A leucine at the tip of a helix, just before the chain turns through a glycine, is the landmark of this site on sulfide:quinone oxidoreductase from Nitrosomonas. Whatever is said here about binding is a prediction drawn from computed structures, and none of it is measured.

Target: MSIVTTKLDEKLFITGQISVDDLAEIATAGYQSIICNRPDHEEGETQPTSLELEKAARILGINFIYLPIEVGPVSTRKIESFNKLLTELPGPILAFCNTGNRARALYELN

Starting binder, a 71-residue minibinder: GSSSLTREDALRILARALREFREEAKARGFSEETIRAKMRELYLLMKELMRRGEPDKMREAAAEFRRRALR

The two are predicted to dock like this:
């Protein structure tokens, strides 16, 4: 798999920004769910939208959840939502933002 | 634009090919590890056909790969 992932838990892996082209590889690696922690329009023309990624993920049979996390302090509500998704979504789960650091922070703040 | 439409059509063909391969391989008793390895091979074959501008060949190539890989 050409994208670099980091395992944080039995069920949870993280990575940086993915593209539509990455989704087929993510599917062949066995991921069942993706959490998009990167807000749409955070970067210019090079950032795929969550809608484009969700459409492709749906075609490939991967659950896709948009839970945007802004740079900076993370609200308790966002942490609770993230934890709920980790419980409810089928794993393996791949969470991403620009570099993966926000997804890591969400997990580690638990 | 027109490239996103072509990409979507190819992605749907790829998704179907991967799903059909996995379902048949599971039915024949292949291990999950072996299935993933063979699906990666199928993915690379489909990606090469898309790169060459030959998406019309993807369905037949996927069917042939499935027949040979699961013999």
């Amino acid at each position: 798999m050409s994208i670099v992932t980091t395992k944080l838990d039995e069920k949870l892996f993280i990575t940086g920004q993915i593209s539509v082209d990455d989704l087929a590889e993510i599917a062949t690696a066995g991921y069942q769910s993706i959490i998009c922690n990167r807000p749409d329009h955070e970067e210019g023309e090079t950032q795929p939208t969550s809608l484009e990624l969700e459409k492709a993920a749906r075609i490939l049979g991967i659950n896709f959840i948009y839970l945007p996390i802004e740079v900076g302090p993370v609200s308790t509500r966002k942490i609770e939502s993230f934890n709920k998704l980790l419980t409810e979504l089928p794993g393996p789960i791949l969470a991403f933002c620009n570099t993966g650091n926000r997804a890591r922070a969400l997990y580690e703040l638990n | 634009g027109s490239s996103s439409l072509t990409r979507e059509d190819a992605l749907r063909i790829l998704a179907r090919a991967l799903r059909e391969f996995r379902e048949e391989a599971k039915a024949r008793g292949f291990s999950e590890e072996t299935i993933r390895a063979k699906m990666r091979e199928l993915y690379l074959l489909m990606k090469e056909l898309m790169r060459r501008g030959e998406p019309d060949k993807m369905r037949e190539a996927a069917a042939e790969f499935r027949r040979r890989a699961l013999r």

That leucine is target Leu60, flanked by Ile59 and Gly61. A second target helix presents the acidic Asp21 and Glu25 and the small Ala24, Ala27 and Thr28, then ends in a loop at Gly30. The binder's first helix meets both stretches, and its second contributes Tyr43. Every edit is to the binder, and each trial is built on and compared with the baseline, the best design so far.

Trial 1 combines Arg7→Pro, Leu14→Ile and Tyr43→His. Arg7 forms a salt bridge with target Asp21, Leu14 rests on target Ala24, and Tyr43 covers target Ala24 and Glu25. The edits leave a much weaker predicted binder, with no reliable placement on the target. Proline cannot keep the salt bridge and histidine covers less surface, but the three effects cannot be separated.

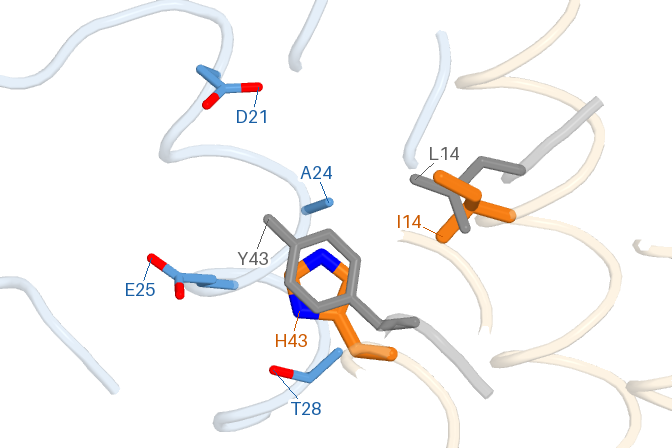
Tyr43→His and Leu14→Ile near target Asp21, Ala24, Glu25 and Thr28, with old side chains gray, new ones orange and target residues blue. Only one of the repeated predictions is pictured each time, with dashes for its possible hydrogen bonds; the description keeps to bonds found in a majority of the models.

Trial 2 makes Leu11→Trp, Met39→Arg and Tyr43→Gly. Leu11 nestles against target Ala56, Ile59 and Leu60, Met39 grazes target Thr28, and Tyr43 lies over the acidic target helix. This variant is a drop, predicted to bind far worse. No dependable pose emerges. Tryptophan may crowd the hydrophobic patch, while glycine removes a ring and loosens a helix.

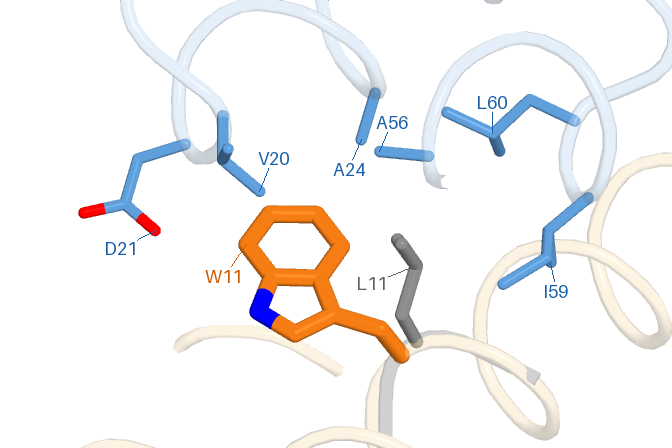
Leu11→Trp, laid onto the baseline pose, near target Ala56, Ile59 and Leu60.

Trial 3 makes Glu23→Lys, Arg36→Leu and Tyr43→Arg. Glu23 has no lasting target contact, Arg36 skims target Thr28, Ala29 and Gly30, and Tyr43 covers target Ala24 and Glu25. In this variant, the modelled hold is far weaker, and the docking is uncertain. Arginine could in principle pair with Glu25, but may be a poor substitute for a flat ring over Ala24.

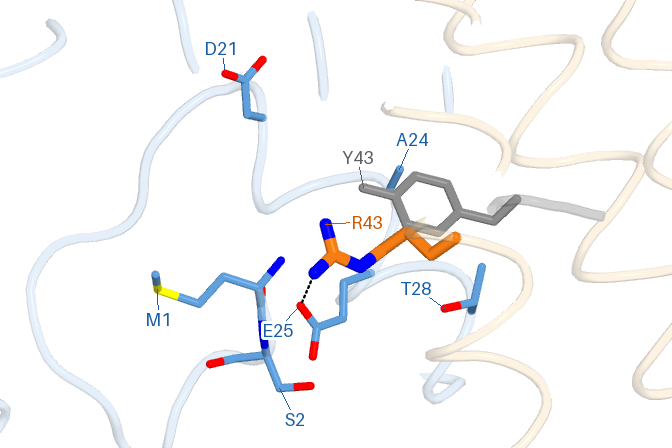
Tyr43→Arg near target Asp21, Ala24, Glu25 and Thr28.

Trial 4 makes only Arg36→Trp, where the second binder helix brushes target Thr28 through Gly30. My read is a large loss in predicted affinity. The binder has no settled position, perhaps because a broad, rigid ring cannot fit beside the loop as a flexible chain can.

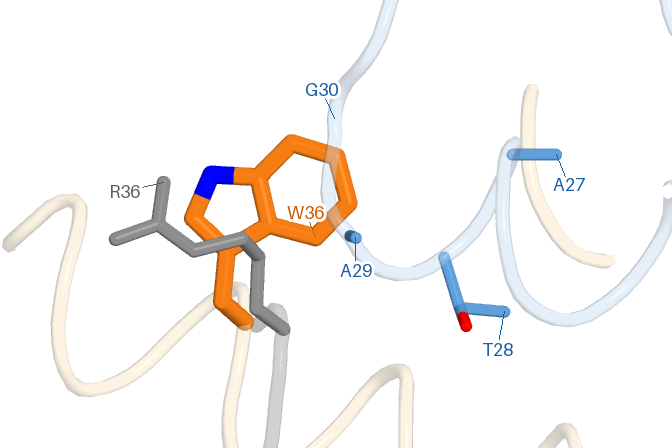
Arg36→Trp beside target Ala27, Thr28, Ala29 and Gly30.

Trial 5 pairs Arg12→Ile with Arg36→Leu. Arg12 leans on target Ile59, and Arg36 lightly touches the target's Gly30 loop. Following these edits, the binder is expected to bind much more weakly. No convincing complex forms, so adding hydrophobic side chains at these two contacts is apparently not enough.

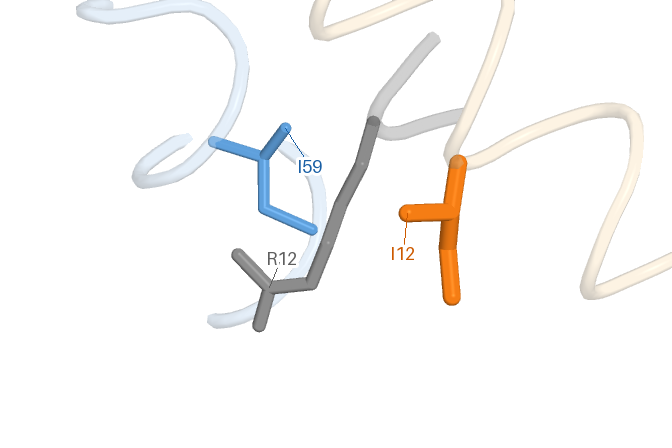
Arg12→Ile beside target Ile59.

Trial 6 makes Arg12→Asn alone, at the same contact with target Ile59. It leaves a far weaker binder in the prediction, without a trustworthy pose. Asparagine is short and favors helices less, so it may supply neither the packing nor the helical support of arginine.

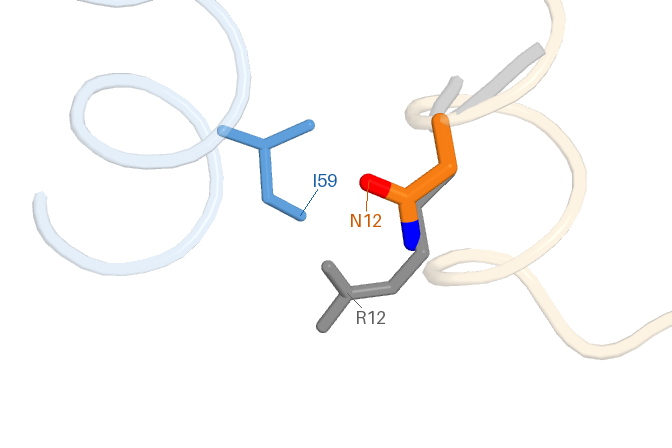
Arg12→Asn beside target Ile59.

Trial 7 makes Leu11→Ile, in the contact with target Ala56, Ile59 and Leu60. The variant is a drop, computed to bind plainly worse, and its placement is unreliable. The two residues are isomers, so shape is the likely cause: isoleucine branches next to the backbone, which suits a helix less well.

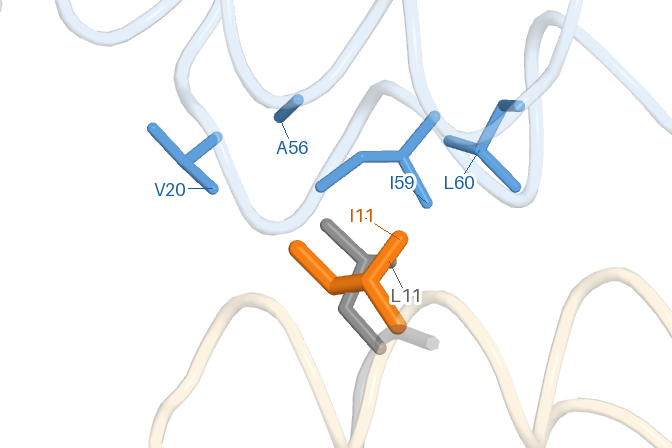
Leu11→Ile among target Val20, Ala56, Ile59 and Leu60.

Trial 8 makes Ala15→Asp, replacing a methyl group that sits against target Ile59 and Leu60. Here the predicted hold is far weaker, and no clear binding mode remains. A carboxylate pressed against two hydrocarbon side chains would probably lose its water without gaining a partner.

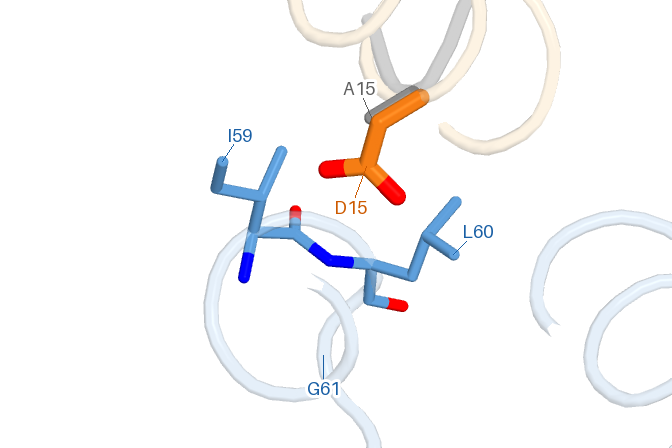
Ala15→Asp, laid onto the baseline pose, against target Ile59, Leu60 and Gly61.

Trial 9 makes Arg12→Glu, reversing the charge of the side chain that lies on target Ile59. I read this as a large loss in computed affinity. The model finds no secure pose. The starting arrangement may rely on arginine's reach or charge, though that one nonpolar contact does not explain so big an effect.

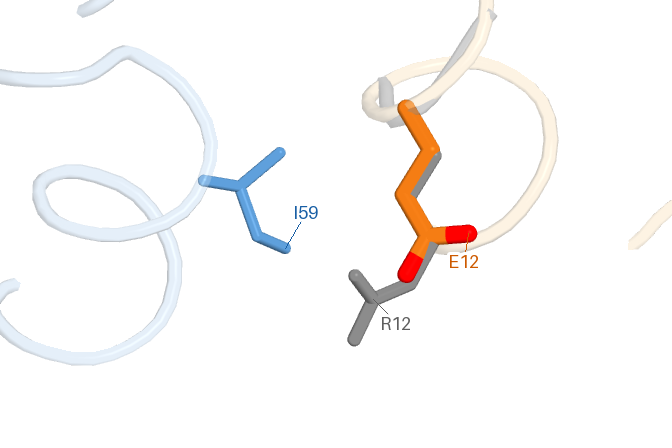
Arg12→Glu beside target Ile59.

Trial 10 combines Leu14→Glu, Thr34→Glu and Arg36→Leu. Leu14 rests on target Ala24, Thr34 makes no steady contact, and Arg36 grazes the target loop. Following these edits, the binder is predicted to bind more strongly, and all three enter the baseline.

The pose shifts. Glu14 still meets target Ala24, Glu34 stays clear, and Leu36 settles on target Gly30. Binder Leu18 adds target Ala24 and Leu60 to its contact with Thr28, and binder Arg19 hydrogen-bonds to the backbone of target Arg58. In exchange, binder Glu8 loses its salt bridge to target Lys55, and binder Leu11 leaves target Ala56 and Ile59. The new seating probably accounts for the gain, but no single edit can claim it. Leu36 also appeared in two losing variants.

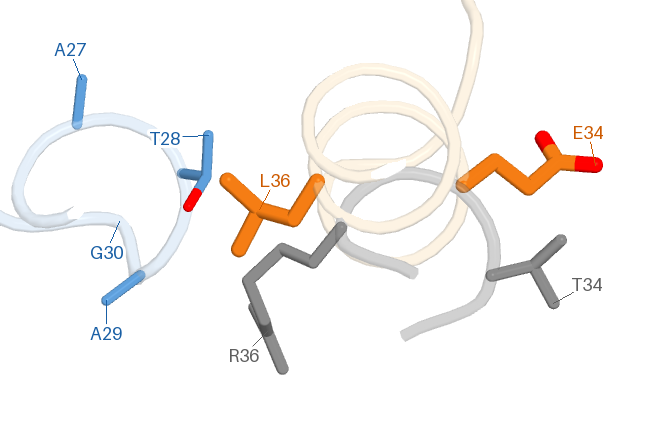
Arg36→Leu and Thr34→Glu, with target Ala27, Thr28, Ala29 and Gly30.

Trial 11 makes Ala15→Gly, Arg40→Phe and Lys47→Met. Ala15 contacts target Ile59 and Leu60, while Arg40 and Lys47 just reach target Thr28 and Asp21, respectively. The edits leave a much weaker predicted binder with no well-defined pose. Losing the methyl group could open a gap, and losing two positive charges near an acidic helix could add to the cost.

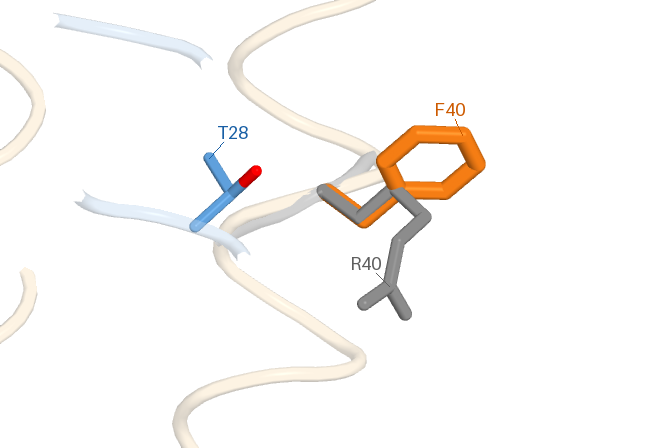
Arg40→Phe, laid onto the baseline pose, beside target Thr28.

Trial 12 makes Tyr43→Ala, removing a ring that now spans target Ala24, Glu25 and Thr28. This one is a drop, expected to bind far worse, and it fails to dock convincingly. With the position isolated, the likely explanation is that the ring supplies essential packing, which also fits the losses in variants carrying histidine, glycine or arginine here.

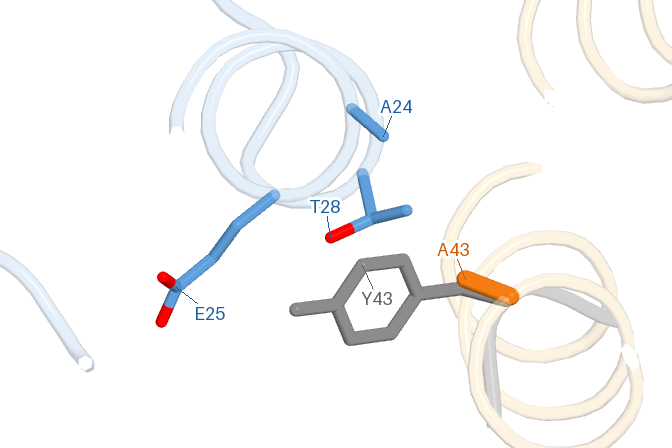
Tyr43→Ala, laid onto the baseline pose, over target Ala24, Glu25 and Thr28.

Trial 13 makes Leu11→Thr, Glu14→Asp and Leu18→Met. Leu11 now brushes target Val20 and Asp21, Glu14 lies on target Ala24, and Leu18 bridges target Ala24, Thr28 and Leu60. In this variant, the modelled hold is much weaker and the pose is unresolved. Threonine and aspartate may destabilize the first helix, and methionine may make a looser bridge.

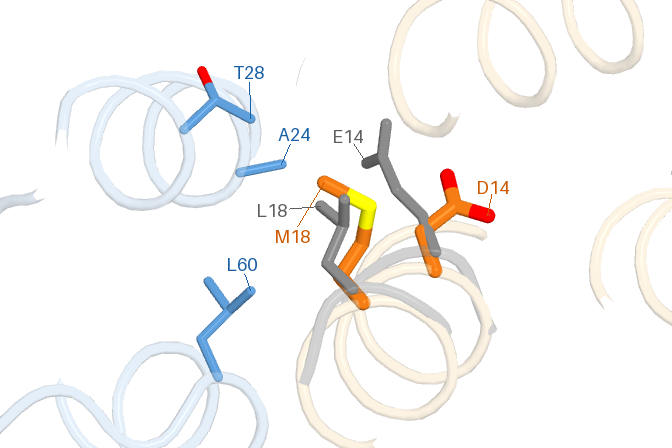
Leu18→Met and Glu14→Asp, laid onto the baseline pose, near target Ala24, Thr28 and Leu60.

Trial 14 makes Arg19→Tyr. Arg19 bonds to the backbone of target Arg58 and lies across target Leu60 and Gly61. My read is a gain in predicted affinity, and Tyr19 joins the baseline. The hydrogen bond goes, while the contacts with Leu60 and Gly61 stay. Glycine leaves the backbone exposed, and a flat ring probably covers that surface well enough to repay the lost bond.

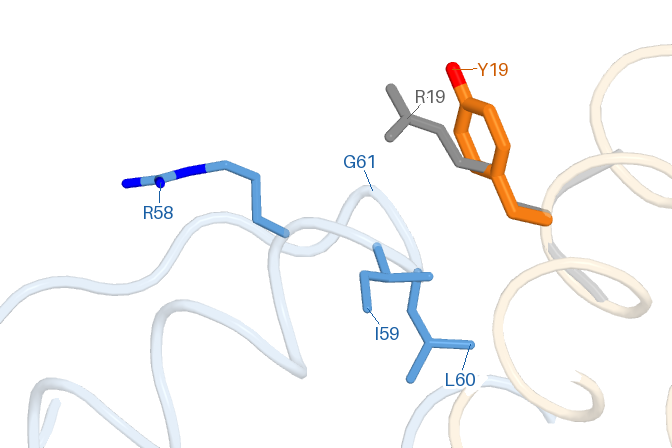
Arg19→Tyr beside target Arg58, Ile59, Leu60 and Gly61.

Trial 15 pairs Leu11→Val with Glu14→Ile. In this baseline, Leu11 rests on target Asp21 and Glu14 on target Ala24. Following the pair, the binder is computed to bind far more weakly. Val11 contacts target Val20 instead, and Ile14 hardly reaches Ala24. Both branch next to the backbone, as did earlier replacements at these positions in losing variants, so that shape may fit this helix face poorly.

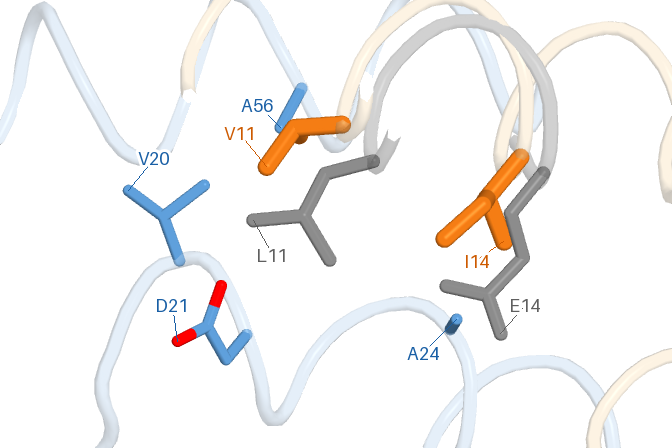
Leu11→Val and Glu14→Ile near target Val20, Asp21, Ala24 and Ala56.

Trial 16 makes Arg12→Val and Arg22→Ser. Arg12 lies on target Ile59, and Arg22 grazes target Gln32. The edits leave a far weaker binder by prediction. Val12 still touches Ile59, while Ser22 has no lasting contact. So small a change in contacts hardly explains the loss, though both residues favor helices less than arginine does.

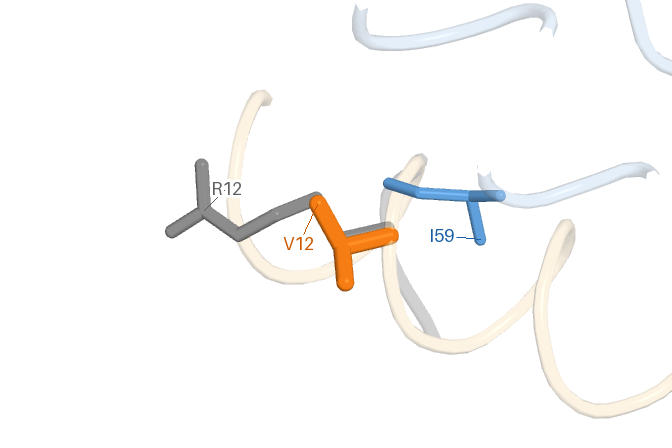
Arg12→Val beside target Ile59.

Trial 17 makes Arg12→Glu and Arg22→Lys, again replacing the contact with target Ile59 and the light touch on target Gln32. This variant is a keeper, predicted to bind better, and it becomes the baseline. Glu12 retains Ile59, Lys22 hydrogen-bonds to the backbone of target Leu60, and binder Arg16 now also meets Ile59. Lysine plausibly caps a free carbonyl at the end of the target helix. Arg12→Glu alone fared badly in the starting design, so its effect appears to depend on the shifted pose or the other edits, and neither change here earns sole credit.

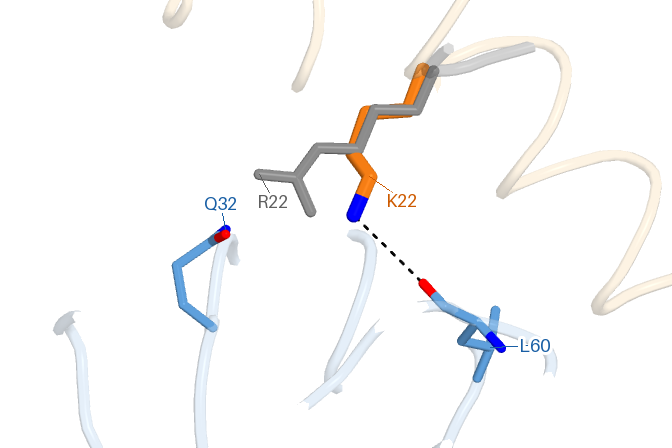
Arg22→Lys near target Gln32 and Leu60.

Trial 18 makes Leu18→Val, shortening the bridge across target Ala24, Thr28 and Leu60. In this variant, the predicted hold is about unchanged, and the baseline keeps Leu18. Val18 retains only Leu60, while binder Lys47 gains a hydrogen bond to the backbone of target Asp21, which may offset the lost packing.

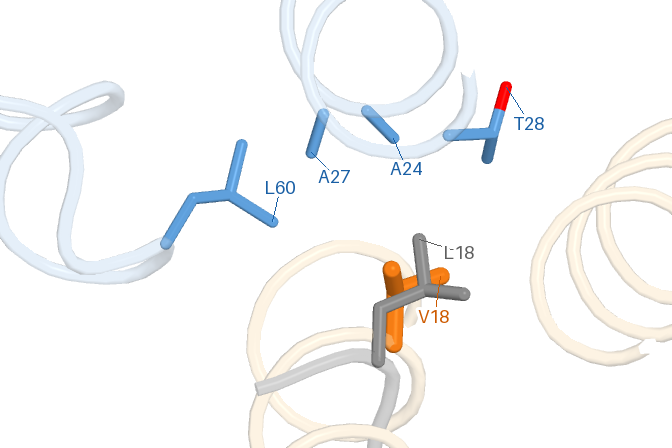
Leu18→Val among target Ala24, Ala27, Thr28 and Leu60.

The best design overall comes from trial 17 and carries Arg12→Glu, Leu14→Glu, Arg19→Tyr, Arg22→Lys, Thr34→Glu and Arg36→Leu. It is predicted to bind far better than the start, with a confidently modelled interface.

Final binder: GSSSLTREDALEIEARALYEFKEEAKARGFSEEEILAKMRELYLLMKELMRRGEPDKMREAAAEFRRRALR

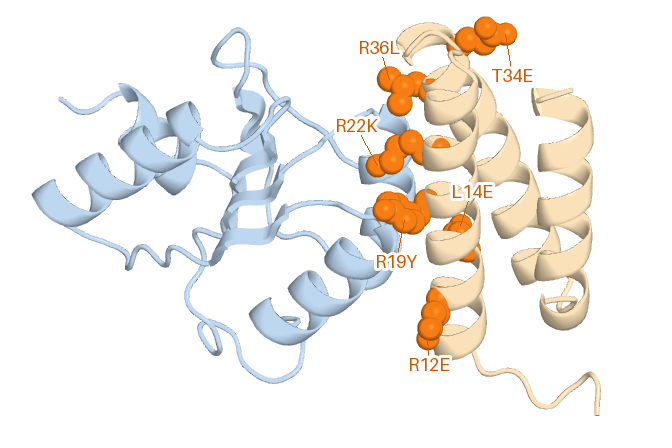
The final complex, with the target pale blue, the binder pale orange and side chains that differ from the start as orange spheres.

The predictions favor a binder that surrounds the target's Ile59–Gly61 corner. That means a small nonpolar side chain at binder position 15, an aliphatic one at 18 and an aromatic ring at 19. Lys22 reaches the target backbone, while Glu12 and Arg16 lie against Ile59.

On the target's acidic helix, they favor binder Tyr43 across Ala24, Glu25 and Thr28, with salt bridges from binder Arg7 to target Asp21 and binder Arg40 to target Glu25. Binder Leu11, Glu14, Met39 and Leu36 complete the seam against target Asp21, Ala24, Ala27 and Gly30, respectively.

The clearest things to avoid in the binder are losing the ring at 43, burying a charge at 15 and placing tryptophan at 36. Branching next to the backbone at 11 also looks unfavorable, as it may be at 12 and 14, where the evidence comes only from combined edits. Extra hydrophobicity is no sure route to predicted affinity here, and an edit that loses in one setting can belong to a better design in another.